The target is large ribosomal subunit protein uL14.

Target sequence: MVQIQTYLTVADNTGGKIAQCIKVLGGSKKRYARVGDIIVVAVKQAIPNSPVKKGDVHKAVVVRTSKEIRRKNGTYVRFDDNACVILDANLNPRGKRVFGPVARELRDANFMKVVSLASEVI

Starting nanobody, numbered sequentially along the chain: QVQLVESGGGMVQPGGSLRLSCAASGFTIGDNDMSWVRRAPGKGPEWVSTINEEGDLSYYADSVKGRFTISRDNAKNTLYLQMNSLKPEDTALYYCARGFAIRGDFSEIDHWGQGTQVTVSS

Predicted starting complex, target first:
Amino acid sequence: MVQIQTYLTVADNTGGKIAQCIKVLGGSKKRYARVGDIIVVAVKQAIPNSPVKKGDVHKAVVVRTSKEIRRKNGTYVRFDDNACVILDANLNPRGKRVFGPVARELRDANFMKVVSLASEVI
Amino acid sequence: QVQLVESGGGMVQPGGSLRLSCAASGFTIGDNDMSWVRRAPGKGPEWVSTINEEGDLSYYADSVKGRFTISRDNAKNTLYLQMNSLKPEDTALYYCARGFAIRGDFSEIDHWGQGTQVTVSS
Repeated sequence: MVQIQTYLTVADNTGGKIAQCIKVLGGSKKRYARVGDIIVVAVKQAIPNSPVKKGDVHKAVVVRTSKEIRRKNGTYVRFDDNACVILDANLNPRGKRVFGPVARELRDANFMKVVSLASEVI
Repeated sequence: QVQLVESGGGMVQPGGSLRLSCAASGFTIGDNDMSWVRRAPGKGPEWVSTINEEGDLSYYADSVKGRFTISRDNAKNTLYLQMNSLKPEDTALYYCARGFAIRGDFSEIDHWGQGTQVTVSS
């Protein structure tokens, strides 16, 4: 479950590598973020000379969780990691590529631009 | 009725200090993320600092890190900004705001104070 202090893989080509959740948006006292929820992250690792740098604070959308996602057909899906994609102020992806699979629940959360940049939707 | 009333502004010479206060009414300050945002003459709003609702994590713009400290007193329902080593470029109208602001993104702010003027000049 993604919450404050959770570390996430940055699954885009912004130059971020690892980010830590510092706030879960979407309501007072909200503790947990699921796929498609918006979080605020502090970048903990980044490649040198990138537009996203270590110490930066950004909005991001959760694209994978290691916690199970219950599907309507009664099956469960989970990923090997927690991952996010860095967003701009207009909630568009800041990068131009998304690495690894993303959960299909992103479609229901209206992140179709993020889905379109992913090579695999599970 | 939610109200935020800033005070403690004034004129100060470079290198000086000021402590801004923001008295909150109509809600409990300790249940909310709180931010300081400033607006210099002829410029748009600039994020200064945010304290999370738990009060244990604080974030600062690069331009003020090491010089400014955000804090709060839940018993007095009051937010503070301690400003040390003030520079002429810190001259601005300082707003207390309810919500989690970050650089370039104020969309999570739902209430603003009227502001208190800080002027740093010889």

All structures and binding effects here are computed, not measured.

What happens with E54K, which reverses the charge of a binder CDR2 residue that has no steady contact with the target?

Prediction: The substitution is strongly deleterious, and the mutant cannot be placed on the target with confidence. The binder's acidic residues pair with target K23, K29 and K59, so an added positive charge may be repelled.

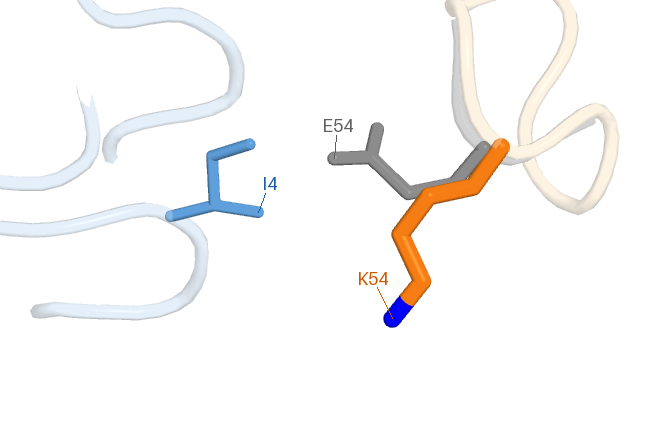
E54K laid onto the parent's pose near target I4, with the old side chain gray, the new one orange and target residues blue. Here and below, any dashes link polar atoms that lie close in one sampled model; the text follows the consensus of the predictions, so the two can differ.

In CDR1, D33 lies against target K23 and forms a salt bridge with it. How does D33S fare?

Prediction: It comes out far behind the parent, with no reliable binding mode. Serine can hydrogen-bond, but probably cannot replace a carboxylate's attraction to lysine.

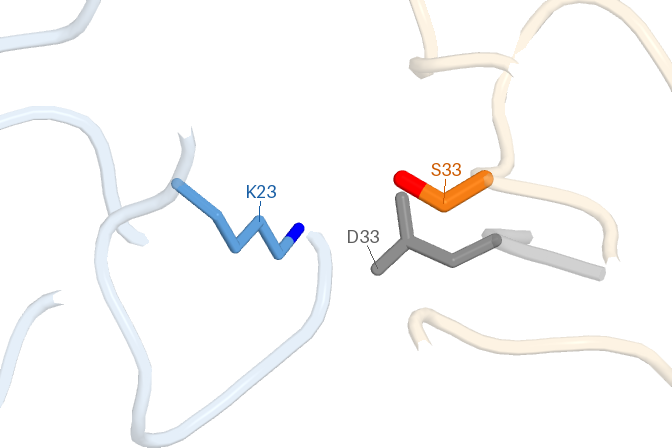
D33S beside target K23.

S107, in CDR3, hydrogen-bonds to target K59. What does S107D do by offering that lysine a negative charge?

Prediction: The mutant is a much poorer predicted binder, and its placement is uncertain. Binder D105 and E108 already pair with K59, so another carboxylate may crowd like charges together.

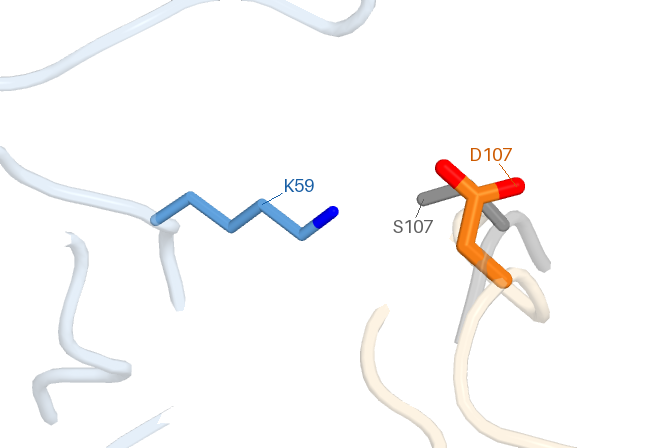
S107D with target K59.

N52, in CDR2, makes no lasting contact with the target. What follows from N52D, which adds charge with little change of shape?

Prediction: The effect is strongly deleterious, and no dependable complex emerges. The contacts do not explain this, though repulsion from the binder's neighbouring E53 and E54 is possible.

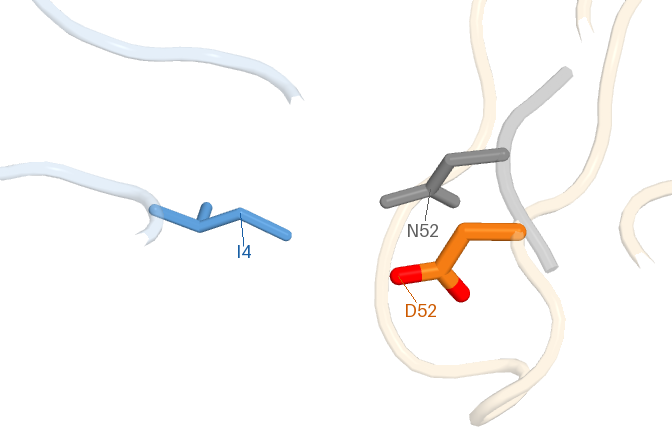
N52D near target I4.

What about D33G, which removes the CDR1 side chain paired with target K23?

Prediction: This mutant falls far behind and has no settled pose. Glycine and serine both lack the negative charge, which points to the salt bridge as the likely loss.

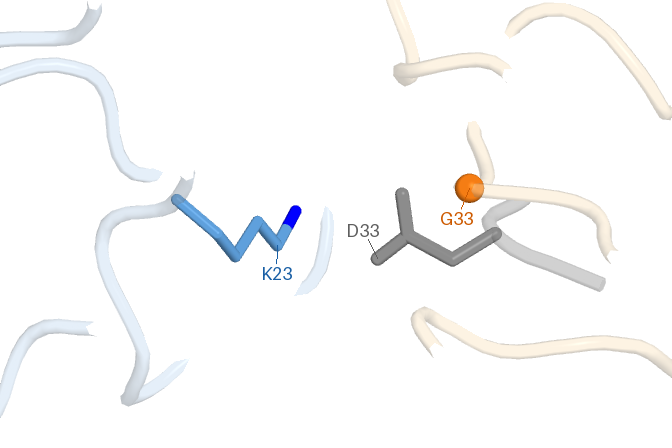
D33G beside target K23.

E53 in CDR2 forms a salt bridge with target K23, while I102 in CDR3 rests against target V57 and H58. How does E53T/I102Y compare with the parent?

Prediction: It is a far poorer predicted binder, without a trustworthy placement. The lost charge, the bulkier ring or both could be responsible.

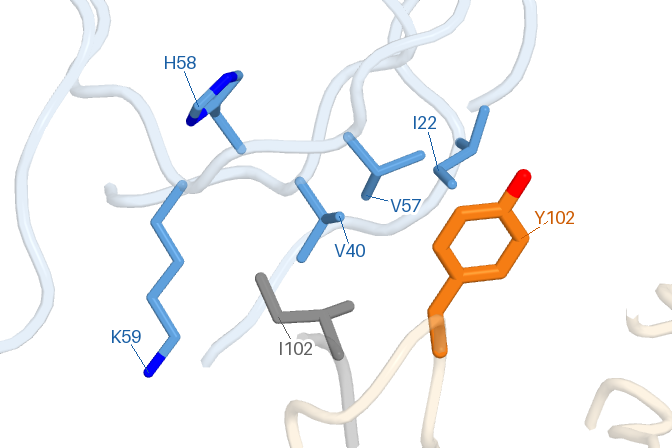
I102Y among target I22, V40, V57, H58 and K59.

Y59, in CDR2, leans on target I22. What is the effect of Y59R?

Prediction: The substitution is deleterious, and the binding mode becomes unclear. Arginine's charged tip is probably a poor partner for a hydrophobic isoleucine.

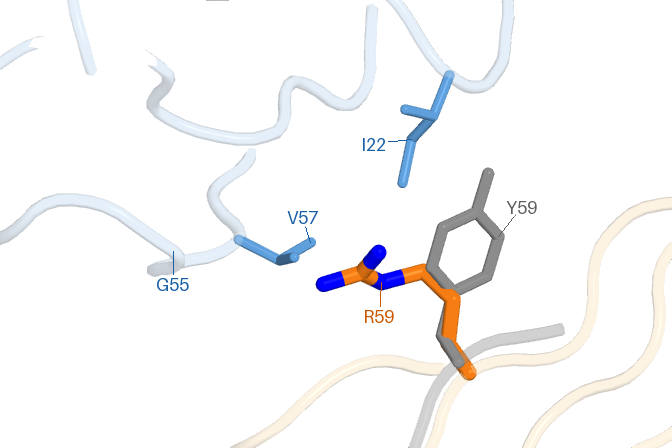
Y59R with target I22, G55 and V57.

R103 sits in CDR3 without a consistent partner on the target. What does R103P do?

Prediction: The mutant comes out ahead and becomes the parent. P103 contacts target V57, and binder E108 now lies against target K59. Proline may steady the loop while supplying a nonpolar surface, and shedding a positive charge may also help.

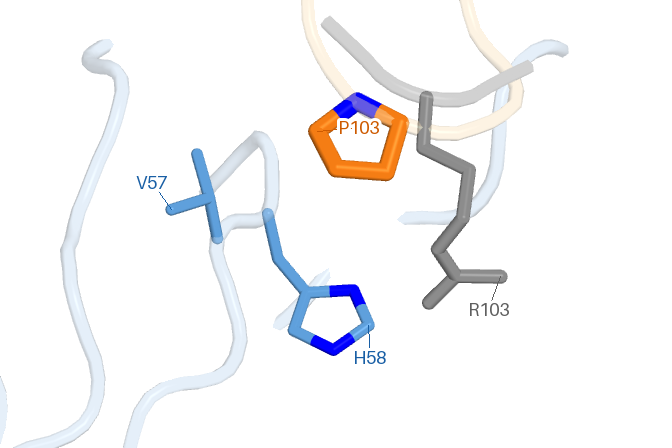
R103P next to target V57 and H58.

In this parent, D33 pairs with target K23 and I102 contacts target V57 and H58. What if both become aromatic, in D33F/I102F?

Prediction: The combination is strongly deleterious and yields no convincing complex. Losing D33 could be enough, judging by the earlier substitutions there, so the effect of F102 remains unknown.

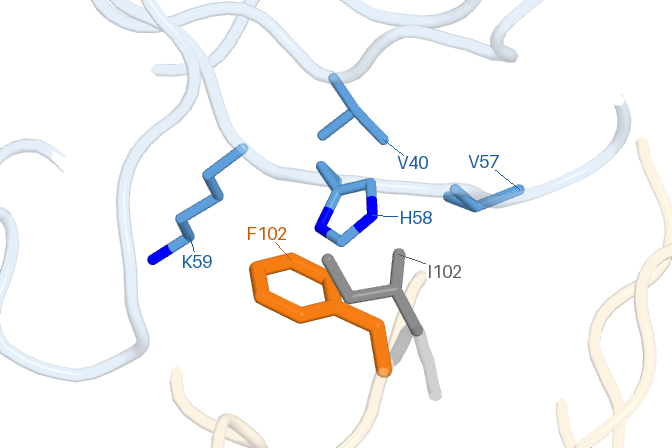
I102F among target V40, V57, H58 and K59.

D31, in CDR1, now only grazes target S28 and K29, while binder S107 hydrogen-bonds to target K59. Where does D31N/S107A land?

Prediction: It is a better predicted binder, and both substitutions are carried forward. N31 still just brushes S28 and K29, and A107 gives up the hydrogen bond for a faint contact with K59. These contacts explain neither the gain nor which substitution supplies it.

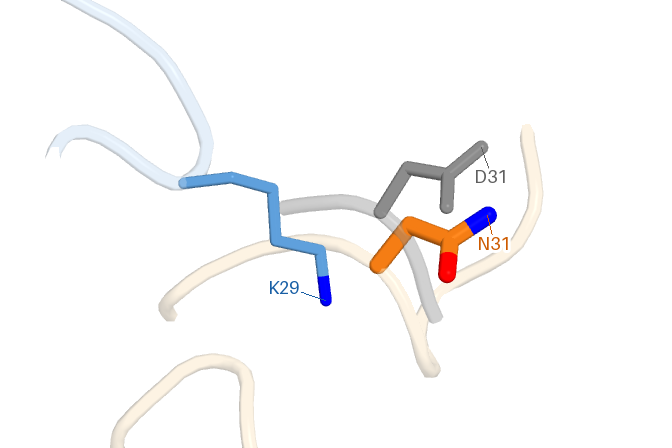
D31N near target K29.

What happens if N31D restores the charge at that glancing contact with target S28 and K29, leaving binder A107 in place?

Prediction: The change is about neutral, and the parent keeps N31. D31 only skims S28, so its charge seems to matter little. Indirectly, this suggests that S107A supplied the preceding gain.

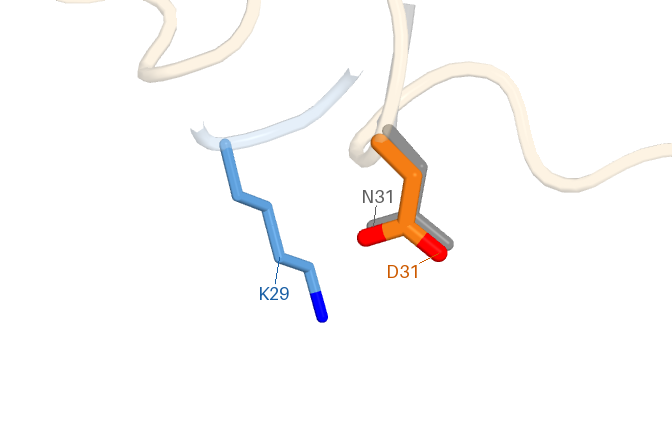
N31D near target K29.

Binder Y59 contacts target I22, and D105 in CDR3 lies against target K59 and A89, forming a salt bridge with the lysine. How does Y59R/D105N fare?

Prediction: It comes out far behind, with no well-defined pose. Y59R was already unfavorable alone in an earlier parent, and neutralizing D105 plausibly adds to the cost, though its share is not isolated.

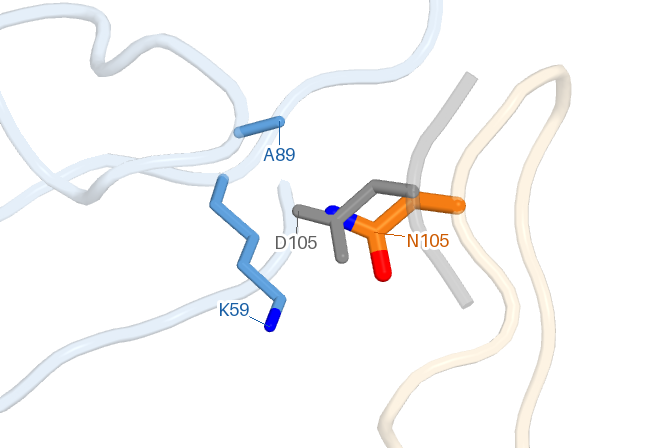
D105N with target K59 and A89.

Besides its salt bridge to target K23, binder E53 now rests on target K29 and hydrogen-bonds to its backbone. What does shortening it with E53D do?

Prediction: The substitution is roughly neutral, so E53 stays. D53 keeps the salt bridge but loses the K29 contacts, suggesting that charge matters more here than reach.

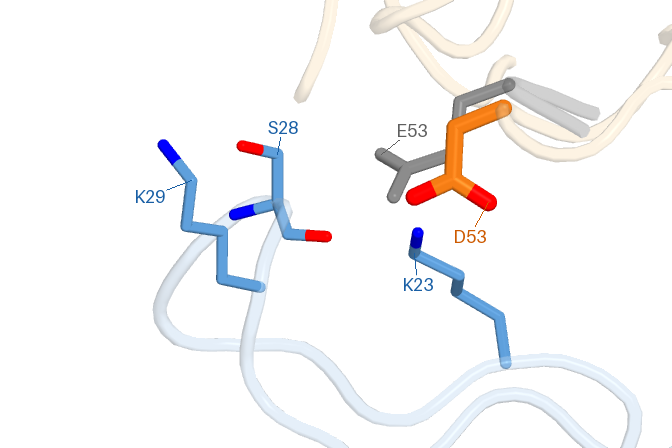
E53D with target K23, S28 and K29.

How does E53T/I102Y behave in the current parent, where E53 engages target K23 and K29, and I102 meets target V57 and H58?

Prediction: Again the pair is strongly deleterious, and the mutant cannot be positioned reliably. The tolerance for aspartate makes the lost charge at 53 a reasonable suspect, but crowding by tyrosine remains possible.

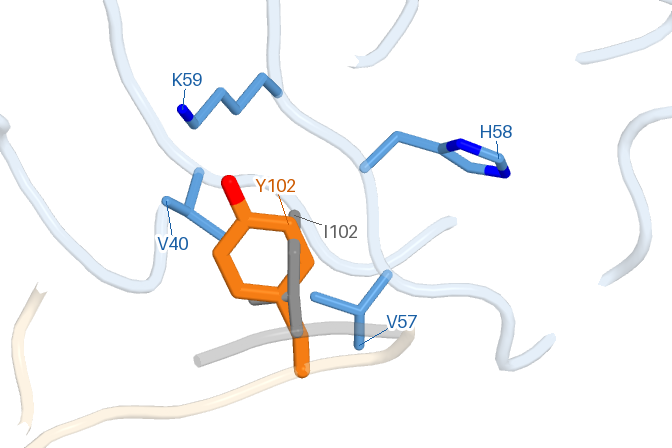
I102Y among target V40, V57, H58 and K59.

I29, in CDR1, has no steady target contact, and A107 in CDR3 scarcely reaches target K59. What comes of I29F/A107S?

Prediction: The pair is beneficial and gives the next parent. S107 regains its hydrogen bond to K59, while F29 has no regular target partner. The backbone of binder N31 now hydrogen-bonds to target S28, and binder L57 meets target I4. Meanwhile, binder F100 and D105 lose their close packing with target I22 and K59, respectively. Phenylalanine may reshape CDR1 from within, but neither substitution can be credited alone.

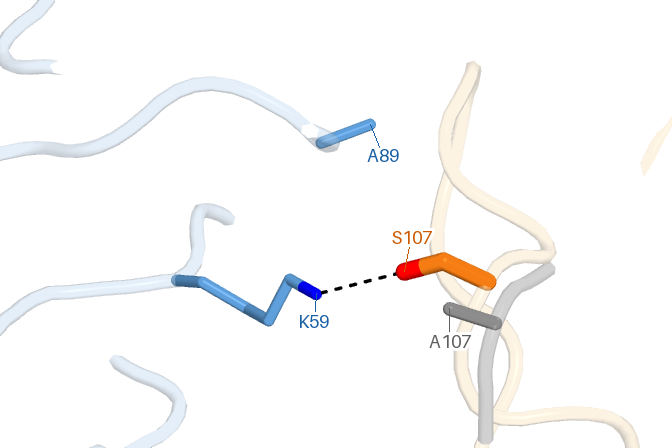
A107S with target K59 and A89.

Binder Y59 now both touches target I22 and hydrogen-bonds to its backbone. What is the effect of Y59L?

Prediction: The mutant comes out ahead and takes over as parent. L59 keeps the I22 contact without the hydrogen bond. Binder S107 settles against target A89, while binder L57 and P103 let go of target I4 and V57. Given the result with arginine, nonpolar fit to I22 probably counts for more than the hydrogen bond.

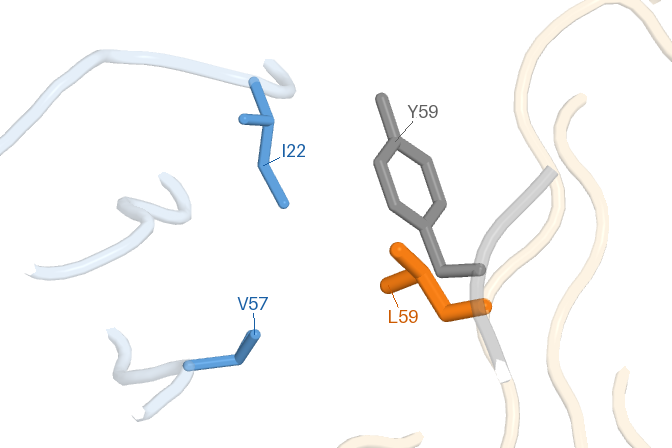
Y59L beside target I22 and V57.

In CDR3, D105 forms a salt bridge with target K59 and touches target A89. What does D105E do, with the same charge on a longer side chain?

Prediction: It gives a much poorer predicted binder. E105 keeps the salt bridge and lies against both K59 and A89, but binder S107 loses its packing with A89 and its hydrogen bond to that residue's backbone. The extra methylene may push this part of the loop out of position.

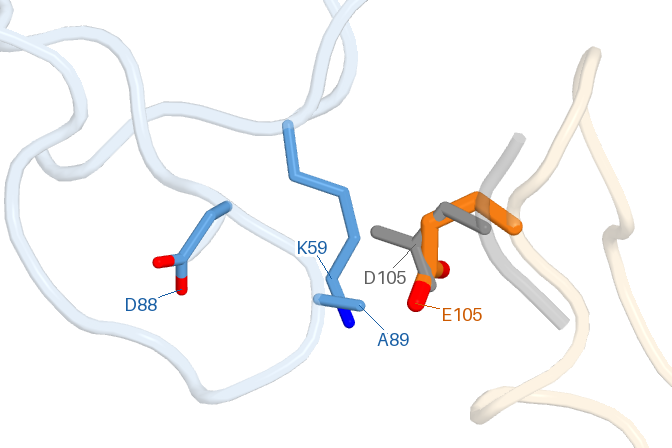
D105E with target K59, D88 and A89.

F100, in CDR3, sits against target K23, L25 and V40. How does F100S compare with the parent?

Prediction: It falls far behind, and no credible complex is found. A small polar serine presumably cannot cover the hydrophobic patch occupied by the ring.

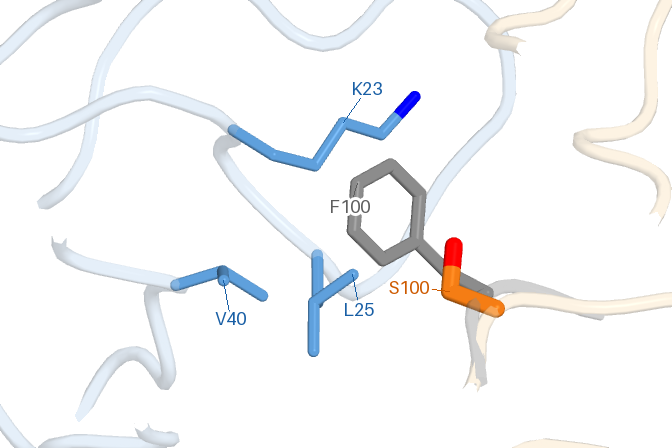
F100S laid onto the parent's pose, with target K23, L25 and V40.

The best design overall is the parent established by Y59L. It carries I29F/D31N/Y59L/R103P relative to the start, is a far better predicted binder, and has a confidently modelled interface.

Final sequence: QVQLVESGGGMVQPGGSLRLSCAASGFTFGNNDMSWVRRAPGKGPEWVSTINEEGDLSLYADSVKGRFTISRDNAKNTLYLQMNSLKPEDTALYYCARGFAIPGDFSEIDHWGQGTQVTVSS

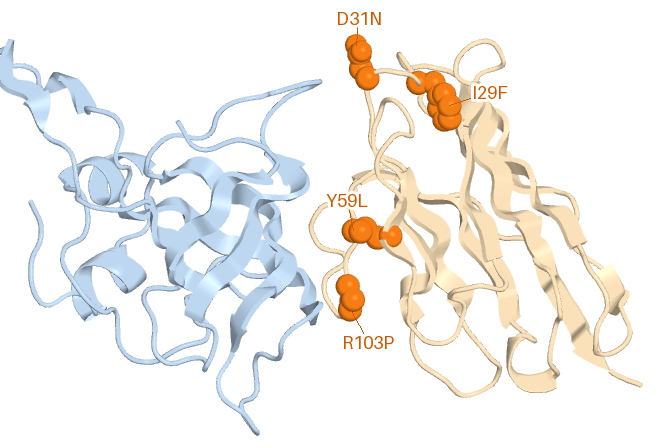
The final complex, with the target pale blue, the binder pale orange and side chains that differ from the start as orange spheres.

What, then, does this target want from a binder? The predictions favor well-placed acidic side chains facing its lysines. Binder D33 and E53 pair with target K23, E54 with target K29, and D105 and E108 with target K59. Position 53 accepts either acid, whereas 105 favors the shorter aspartate. E108 is never varied, so its role rests on modelled contacts alone.

The predictions also favor nonpolar side chains against the target's strands: F100 over target K23, L25 and V40, and leucine at 59 against target I22. I102 covers target V57 and H58, though its aromatic replacements appear only alongside other substitutions and cannot be judged separately. Within CDR3, proline suits 103, and a small uncharged serine or alanine suits 107.

The changes to avoid, by these predictions, are removing the acid at 33, putting a positive charge at 54 or 59, lengthening 105 and trading the ring at 100 for a small polar group. Extra aspartates at 52 or 107 are also disfavored: even on this lysine-rich surface, negative charge appears to help only where it fits.